# Nanobody substitutions at a helical site on a MerR-family regulator

The target is a MerR-family transcriptional regulator from Phyllobacteriaceae, and the sequence used may represent only one domain of the protein. The site is largely helical, combining nonpolar and aromatic side chains with a charged stretch of lysine, glutamate and arginine. The binder is a 125-residue nanobody (VHH).

Target sequence: MDADIARVTSGTPVRRTAPKQLSYIRIGELAREFDVTLRTLRFYEDKGLLRPKRKGLTRLYSEKDRERLRIILRGRKIGFPLRDMKQILDLYGSTTVSAPQVRTFLQKAKKQMDWLEQQHKEIEEAAKELSDMVRDLRNRLGHDKPAFARQVTASN

Starting binder sequence: QVQLQESGGGTVQPGGSLKLSCSAAPEKGIIILAMGWFRQAPGQEREFVAGILLLFGITYYADSVKGRFTISRDNAMNAVYLQMNSVKAEDTAVYYCAAGLNGLLVTNPEEYNYWGQGTQVTVSS

Computed backbone of the complex, before any changes:
Amino acid sequence: MDADIARVTSGTPVRRTAPKQLSYIRIGELAREFDVTLRTLRFYEDKGLLRPKRKGLTRLYSEKDRERLRIILRGRKIGFPLRDMKQILDLYGSTTVSAPQVRTFLQKAKKQMDWLEQQHKEIEEAAKELSDMVRDLRNRLGHDKPAFARQVTASN
Amino acid sequence: QVQLQESGGGTVQPGGSLKLSCSAAPEKGIIILAMGWFRQAPGQEREFVAGILLLFGITYYADSVKGRFTISRDNAMNAVYLQMNSVKAEDTAVYYCAAGLNGLLVTNPEEYNYWGQGTQVTVSS
């Protein structure tokens, strides 16, 4: 409930009236809200993805920084490289958005889709290998006779 | 310039459902990255209802509608929808669609560049 973050900042008071304007939070609160480490937040700052305001040694994160982090985390979950995340954030933070910028990101998104499809295929193959191993280990535990050789699904 | 057209308003009984639609017709070269729904009851300020960041489909809801309303989009048509379920008398208001070019704070009306004319929703017992 520390909605009074401005009272801890250096000397410029912010009124405690209705949800006004610049609601800043500190790095620890941001980390807890998004369930990330302090190191992760500093890393994103070092990469230019987050740009907190500084008051002395204290980092102050705005509502816009919270939304930038939300976008970063969603895109990282999909697997976008940090460079691509910066491009996405520039679309939302720019005073101009152009069709060429969107088309460029579309190309990167298609690349990421192809990569995800390849990873999915590899995971399916690994799961099949493990399934075969589990079956073989069960048979070796001496429950009996050779298991039936059953030809099912070729992934090809 | 972006033309926004809301539809789907009307009268609904408490506990009922209603679906609002908003289509955007942006001029060539204009890219919309956020859309939202706001509402205004007589004598009250316009308040945020639901919004969406279009690139990743990240949705936001006012606490008063969370769990009852769902915002969704149709990427092919530059359209968003507001599914209103379990409506209450306090949902009675004029509902406005808004579109933003690059706003990050979908709950903040100042982040939206274009607004529709509004559609009336009335929840009557």
């Amino acid at each position: 409930m520390d909605a009074d973050i401005a009272r801890v900042t250096s000397g410029t008071p912010v009124r405690r009236t209705a949800p006004k304007q610049l609601s800043y939070i500190r790095i620890g609160e941001l980390a807890r809200e998004f369930d990330v480490t302090l190191r992760t937040l500093r890393f994103y700052e070092d990469k230019g993805l987050l740009r907190p305001k500084r008051k002395g040694l204290t980092r102050l994160y705005s509502e816009k920084d919270r939304e930038r982090l939300r976008i970063i985390l969603r895109g990282r979950k999909i697997g976008f490289p940090l460079r691509d995340m910066k491009q996405i954030l520039d679309l939302y933070g720019s005073t101009t958005v152009s069709a060429p910028q969107v088309r460029t990101f579309l190309q990167k998104a298609k690349k990421q889709m192809d990569w995800l499809e390849q990873q999915h295929k590899e995971i399916e193959e690994a799961a099949k290998e493990l399934s075969d191993m589990v079956r073989d280990l069960r048979n070796r535990l001496g429950h009996d006779k050779p298991a039936f050789a059953r030809q099912v699904t070729a992934s090809n | 310039q972006v033309q926004l057209q809301e539809s789907g308003g009307g009268t609904v009984q408490p506990g009922g459902s209603l679906k609002l639609s908003c289509s955007a017709a942006p001029e060539k070269g204009i890219i919309i990255l956020a859309m939202g729904w706001f509402r205004q009851a007589p004598g009250q300020e316009r308040e945020f209802v639901a919004g969406i960041l279009l690139l990743f489909g990240i949705t936001y809801y006012a606490d008063s509608v969370k769990g009852r309303f769902t915002i969704s989009r149709d990427n092919a048509m530059n359209a968003v929808y507001l599914q209103m379920n379990s409506v209450k008398a306090e949902d009675t208001a004029v509902y406005y669609c808004a579109a933003g070019l690059n706003g990050l704070l979908v709950t903040n009306p100042e982040e939206y560049n274009y607004w529709g004319q509004g559609t009336q929703v009335t929840v009557s017992s």

Numbering is sequential along each chain and does not follow an antibody scheme. All structures and binding outcomes here come from computation, and none from experiment.

In the starting model, binder F56 in CDR2 lies among target I71, R74, G75, I78, F80 and I88. Target Y92 meets all three CDRs, while binder Y60 and E111 make polar contacts with target E67 and K64, respectively. Substitutions always refer to the binder. Each mutant is built from and compared with the reference, the best design so far, which is initially the starting binder.

## 1. L53→Q

L53→Q is predicted to impair binding severely. In the reference, this CDR2 leucine rests against target I71 and Y92. The mutant has no reliably modelled position on the target, so the glutamine's contacts are unknown. A polar amide is probably a poor match for aliphatic and aromatic neighbours that offer little to replace its hydrogen bonds with water. L53 is retained.

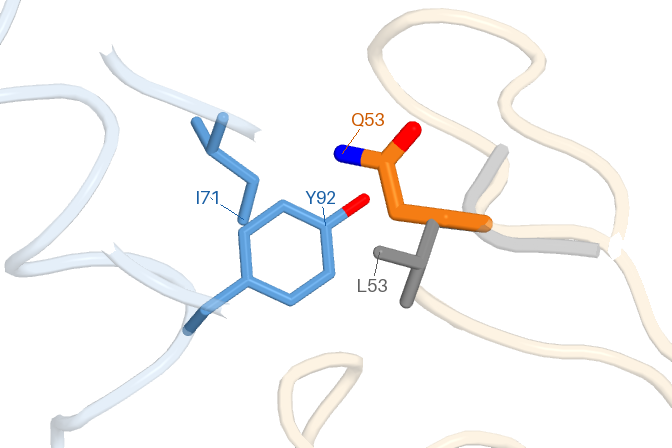
L53→Q is shown beside target I71 and Y92, overlaid on the reference pose, with the old side chain in gray, the new one in orange and target residues in blue. Only one of the repeated predictions is pictured each time, with dashes for its possible hydrogen bonds; the description keeps to bonds found in a majority of the models.

## 2. I58→Y and E111→Y

With I58→Y and E111→Y, predicted binding suffers greatly. I58 in CDR2 lies against target I71 and R74, and E111 in CDR3 forms a salt bridge with target K64. The mutant yields no dependable complex. Tyrosine may be too bulky at position 58, and it removes the negative charge at 111, but the two effects cannot be separated. Neither substitution is kept.

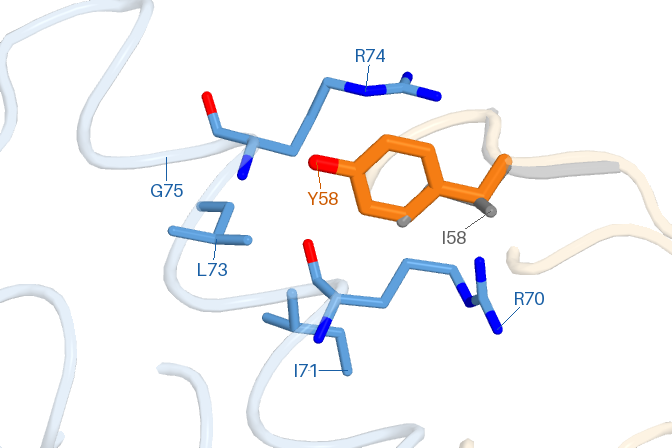
I58→Y is superimposed on the reference pose near target R70, I71, L73, R74 and G75.

## 3. L33→N and I58→T

The combination of L33→N and I58→T is a major predicted setback. L33 in CDR1 contacts target L91 and Y92 and makes a backbone hydrogen bond to Y92, while I58 covers I71 and R74. The mutant's placement is uncertain. Both substitutions put a polar group where hydrocarbon meets the target, which plausibly weakens the interface, although either could account for most of the loss. The reference stands.

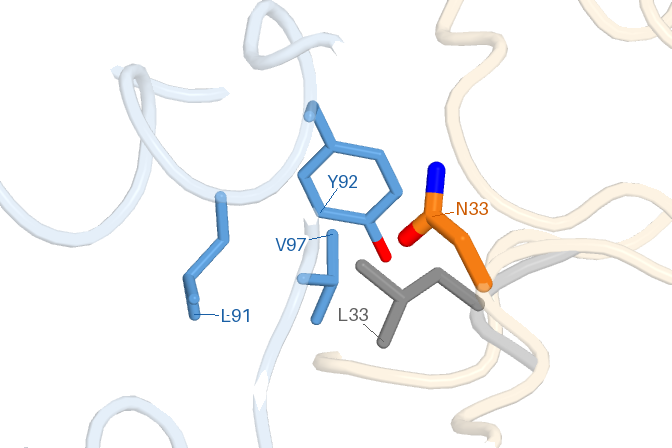
L33→N is overlaid on the reference pose with target L91, Y92 and V97.

## 4. L53→S

With L53→S in place, the binder is expected to bind far less well. No convincing arrangement emerges to replace the one in which leucine meets target I71 and Y92. Serine is much smaller than glutamine, yet both fare badly, suggesting that the shared problem is the loss of leucine's nonpolar surface. L53 stays.

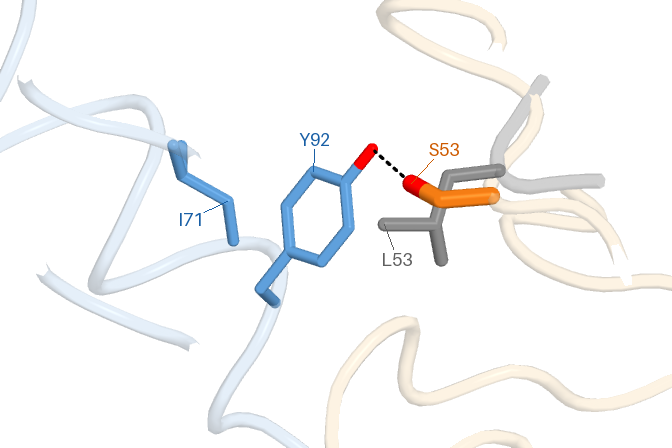
L53→S is shown with target I71 and Y92.

## 5. L33→W

Predicted affinity with L33→W declines from that of the reference. The leucine's contacts with target L91 and Y92 give way to a complex too uncertain to interpret. Tryptophan is still largely nonpolar, so hydrophobicity alone appears insufficient here, and its broad, rigid ring may not suit the space. The substitution is discarded.

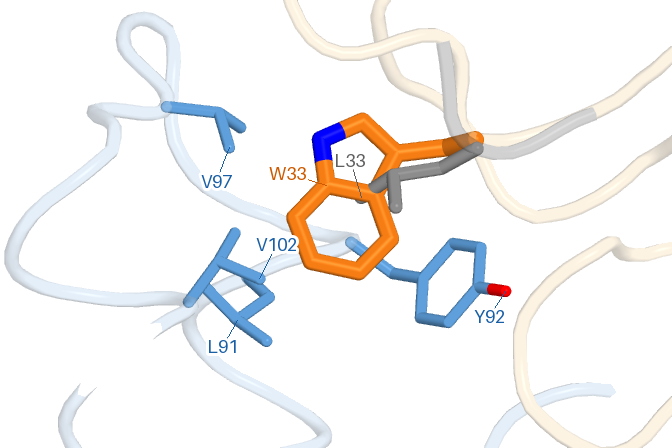
L33→W is placed on the reference pose among target L91, Y92, V97 and V102.

## 6. L55→F and L104→F

Together, L55→F and L104→F are predicted to improve binding. In CDR2, L55 lies against target Y92 and hydrogen-bonds to it through the backbone, whereas F55 meets target F105. In CDR3, L104 contacts target R68 and Y92; F104 keeps these neighbours and extends to E67, I71 and G93.

The binder also shifts. Its F56 gains contact with target Y92 and F105, and its G103 forms a backbone-to-backbone hydrogen bond with Y92. In exchange, L33 loses its hydrogen bond to Y92, and N102 loses both its packing against Y92 and its hydrogen bond to the target S94 backbone. Broader aromatic contact probably outweighs these losses, though neither phenylalanine can be credited individually. Both are carried into the new reference.

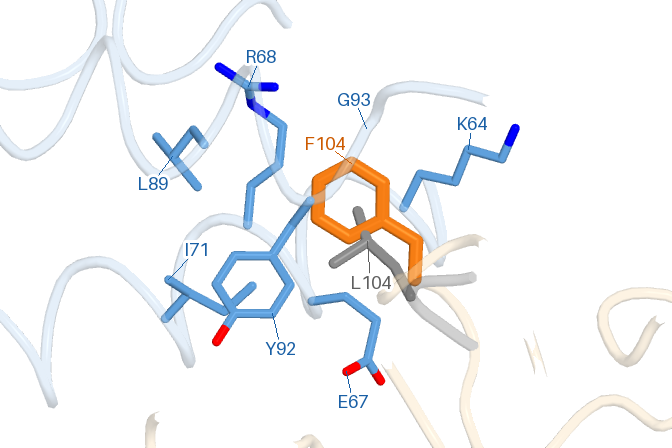
L104→F is shown among target K64, E67, R68, I71, L89, Y92 and G93.

## 7. F55→Y and N102→Y

For F55→Y with N102→Y, predicted binding deteriorates sharply. Binder F55 rests on target F105, while N102 in CDR3 now only grazes target Y92, G93 and S94. The mutant cannot be positioned with any assurance. A hydroxyl at 55 may be unwelcome in nonpolar surroundings, or a ring at 102 may crowd the target backbone. The cause remains unresolved, and both substitutions are dropped.

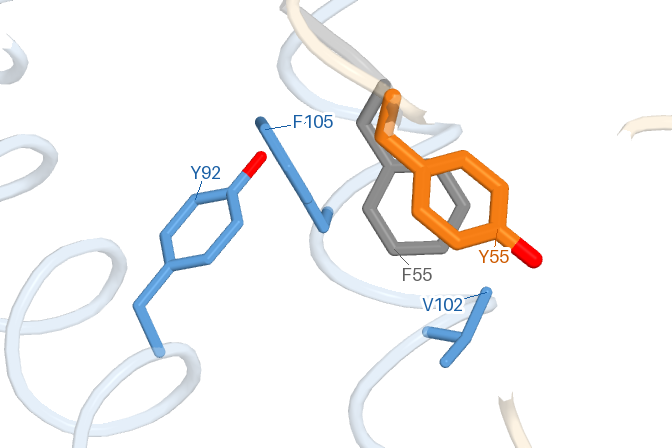
F55→Y is overlaid on the reference pose near target Y92, V102 and F105.

## 8. G57→Y

G57→Y amounts to a roughly neutral change in predicted binding. Glycine at this CDR2 position makes only glancing contact with target R74, and the same is true of tyrosine. The binder moves and its L33 reaches target V97, without a clear benefit. The ring appears to be tolerated but finds little to engage, and the reference keeps G57.

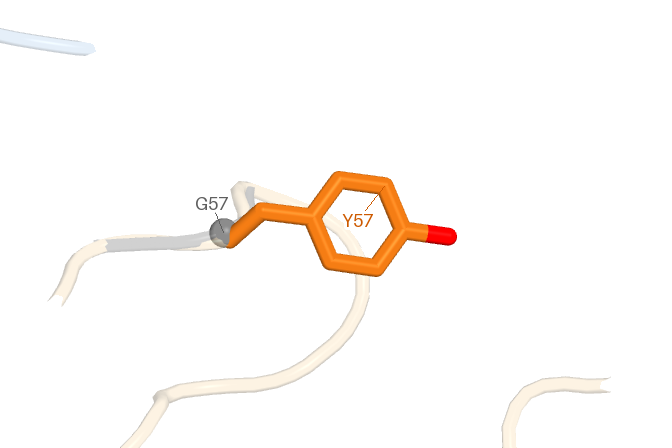
G57→Y is shown with the reference binder overlaid on the mutant pose and no target residue near enough to draw.

## 9. I31→T and L53→A

With I31→T and L53→A, the binder is expected to bind much more weakly. I31 in CDR1 contacts target V97 and V102, and L53 contacts I71 and Y92. No trustworthy complex is obtained for the mutant. Alanine is nonpolar but short, so the result is consistent with position 53 needing leucine's bulk. However, the polar threonine at 31 could also be responsible. Neither is adopted.

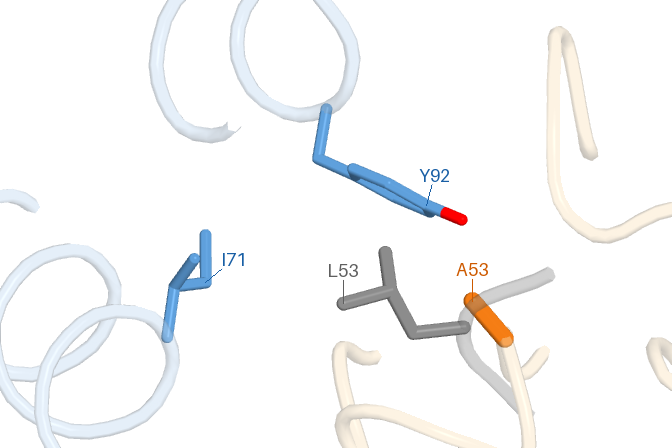
L53→A is shown next to target I71 and Y92.

## 10. I58→L and L101→Y

Predicted affinity with I58→L and L101→Y falls far below that of the reference. I58 spans target R70, I71 and R74, whereas L58 retains only I71 and R74. In CDR3, L101 brushes target S94, and Y101 is similarly peripheral beside T95, T96 and V97.

Elsewhere, binder I31 loses target V97, and binder F56 loses its packing against Y92 and F105. Binder L33 and F55 gain backbone hydrogen bonds to Y92, and F55 reaches target L91, but these gains evidently do not compensate. The weakened seating of F56 may matter, although it cannot be assigned to either substitution. The reference is unchanged.

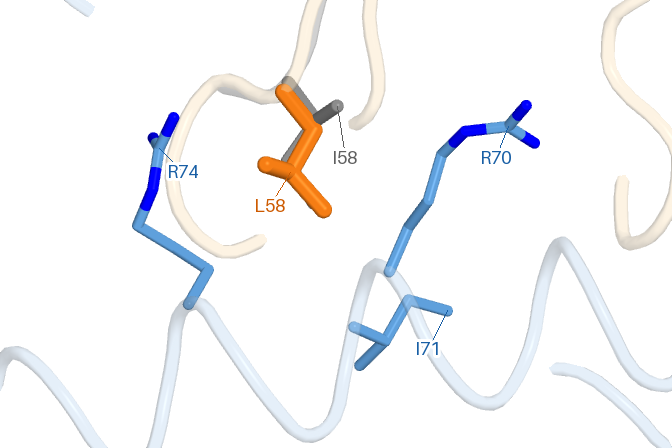
I58→L is shown against target R70, I71 and R74.

## 11. V106→T

V106→T is predicted to impair binding heavily. This CDR3 valine has no persistent contact with the target, yet the mutant lacks a well-defined binding position. The contacts do not explain the result. Threonine has nearly the same shape, so its hydroxyl may disturb the loop's own packing. V106 is retained.

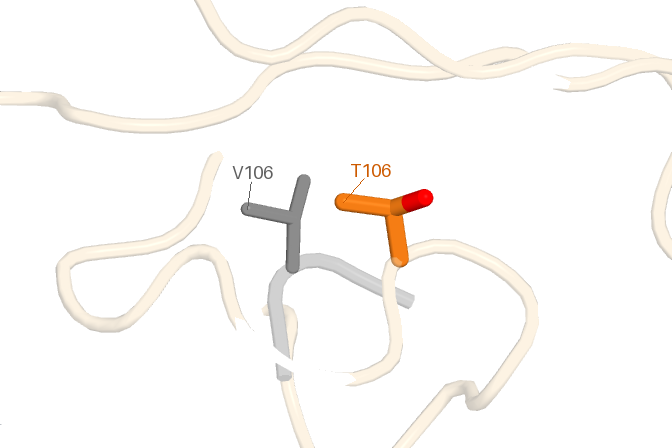
V106→T is shown with no target residue close enough to appear.

## 12. L54→H

With L54→H, predicted binding improves. Both leucine and histidine at this CDR2 position make a backbone hydrogen bond to target Y92, so the local contact does not account for the gain. The binder shifts, bringing its L33 against target V97 and its F104 against target K64. Histidine may therefore act indirectly, through the seating of the loops. H54 joins the reference.

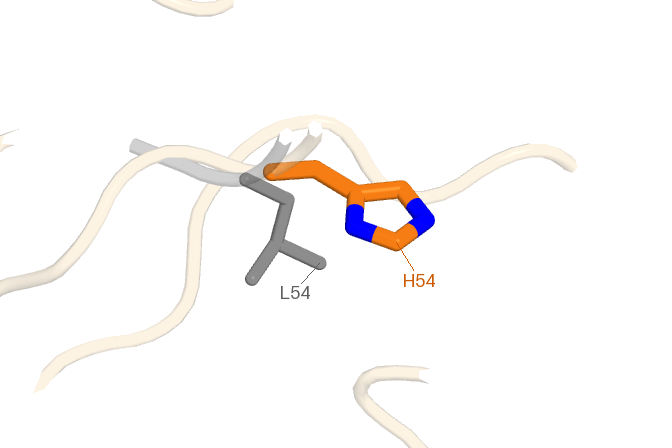
L54→H is shown with the preceding reference overlaid on the mutant pose and no target residue within drawing range.

## 13. G57→Y

G57→Y, now made alongside H54, is a predicted improvement. G57 only skims target R74, whereas Y57 forms a backbone hydrogen bond to it. As the binder adjusts, its F56 gives up a backbone hydrogen bond to R74, its F55 loses contact with target Y92, and its N102 settles against target G93.

Because the new bond involves the backbone, tyrosine may help by restricting the conformation of a loop that glycine leaves flexible. The same substitution is neutral in mutant 8, so its value appears to depend on H54. Y57 is carried forward.

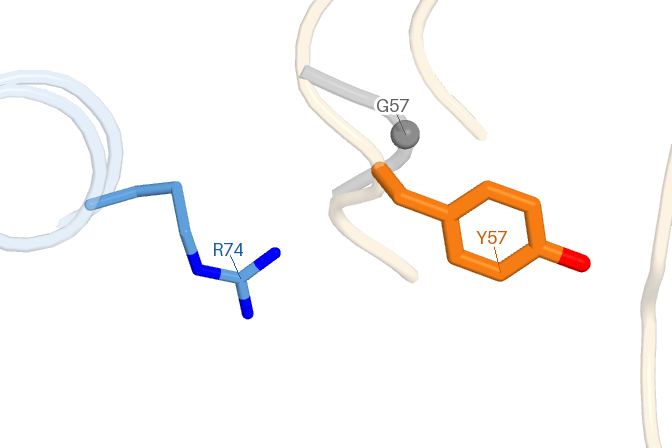
G57→Y is shown beside target R74.

## 14. V106→T

With V106→T in this background, the binder is expected to bind far worse. V106 now makes a backbone hydrogen bond to target E67, but the mutant again gives no credible complex. Threonine could make the same bond, and the substitution is also damaging in mutant 11, where that bond is absent. A structural role for valine within CDR3 would fit both results, and V106 stays.

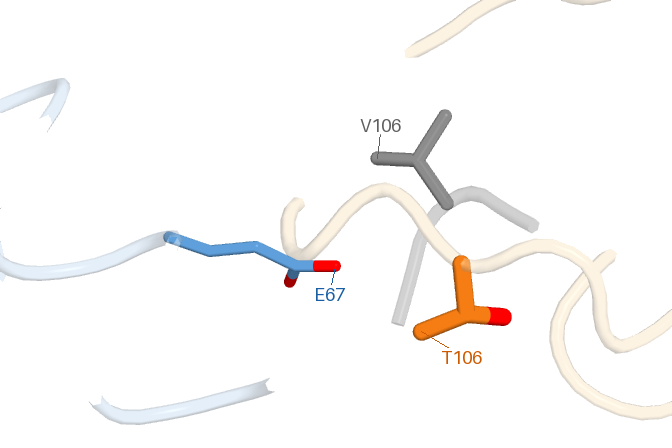
V106→T is superimposed on the reference pose near target E67.

## 15. L33→F

Predicted affinity with L33→F drops steeply relative to the reference. Phenylalanine meets the same target residues as leucine, L91, Y92 and V97, but the binder is displaced. Its F56 loses contact with target F105 and a backbone hydrogen bond to Y92, and its I31 trades target V97 for V102. A new hydrogen bond from binder Y60 to E67 and contact between binder N102 and S94 do not offset the change. Together with the tryptophan result, this suggests that a ring at 33 interferes with the fit of the wider interface. L33 is kept.

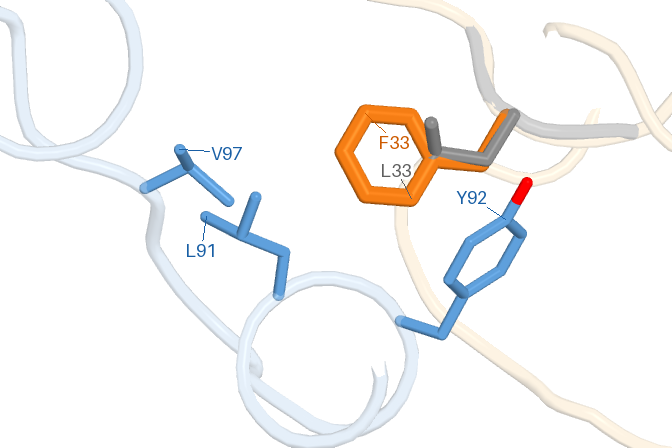
L33→F is shown with target L91, Y92 and V97, with the reference binder overlaid on the mutant pose.

## 16. T59→Y

T59→Y is predicted to impair binding. T59 in CDR2 makes a backbone hydrogen bond to target R70, whereas Y59 has no lasting target contact. The binder shifts, and its F56 and G103 lose their backbone hydrogen bonds to target Y92, while its N102 loses contact with G93. Binder Y60 gains a hydrogen bond to E67 and binder L105 reaches target E63. The larger residue apparently favors a seating that trades central contacts for peripheral ones, and it is not adopted.

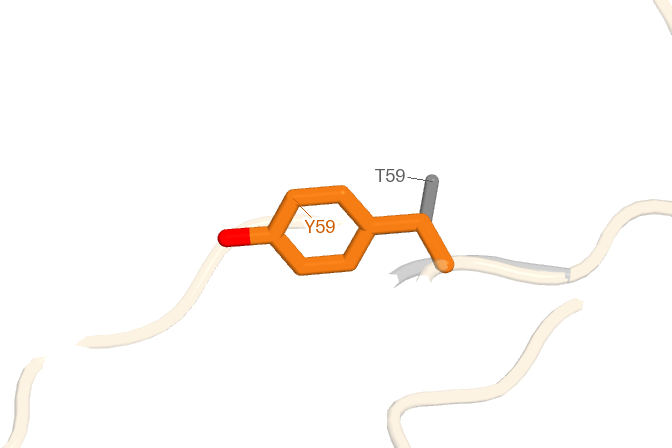
T59→Y is shown with the reference binder overlaid on the mutant pose and no target residue near enough to include.

## Final design

The best design is mutant 13, which carries L54→H, L55→F, G57→Y and L104→F. It is predicted to bind far better than the starting nanobody, and its interface is modelled with confidence.

Final binder sequence: QVQLQESGGGTVQPGGSLKLSCSAAPEKGIIILAMGWFRQAPGQEREFVAGILHFFYITYYADSVKGRFTISRDNAMNAVYLQMNSVKAEDTAVYYCAAGLNGFLVTNPEEYNYWGQGTQVTVSS

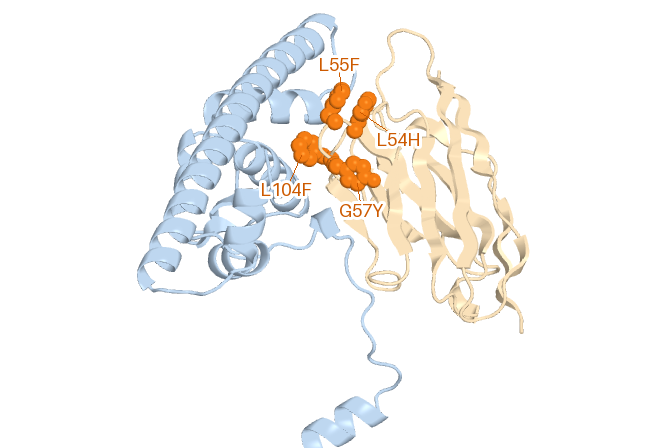
The whole final complex is shown with the target in pale blue, the binder in pale orange and the side chains that differ from the start as orange spheres.

## What the target favors

The predictions favor a nonpolar, aromatic core centered on target I71 and Y92. Binder F56, never itself varied, lies among these residues and R74, G75, I78, F80, I88 and F105. Phenylalanines at binder 55 and 104 are favored as a pair, the former meeting target L91 and F105 and the latter reaching from K64 and R68 to Y92 and G93.

Around this core, medium-sized aliphatic side chains are preferred: binder L53 against target I71 and Y92, and L33 against L91, Y92 and V97. Binder I31 beside V97 and I58 along R70, I71 and R74 also appear worth preserving, although they are only changed in combination with other positions.

Backbone hydrogen bonds complete the modelled interface, linking binder H54, F56 and G103 to target Y92, Y57 to R74, T59 to R70, and L105 and V106 to E67. Histidine at 54 is favored, and tyrosine at 57 helps once H54 is present.

The predictions argue against polar residues at binder 53, aromatic rings at 33, tyrosine at 59 and threonine at 106. They also caution against new contacts that come at the expense of F56's position against target Y92 and F105.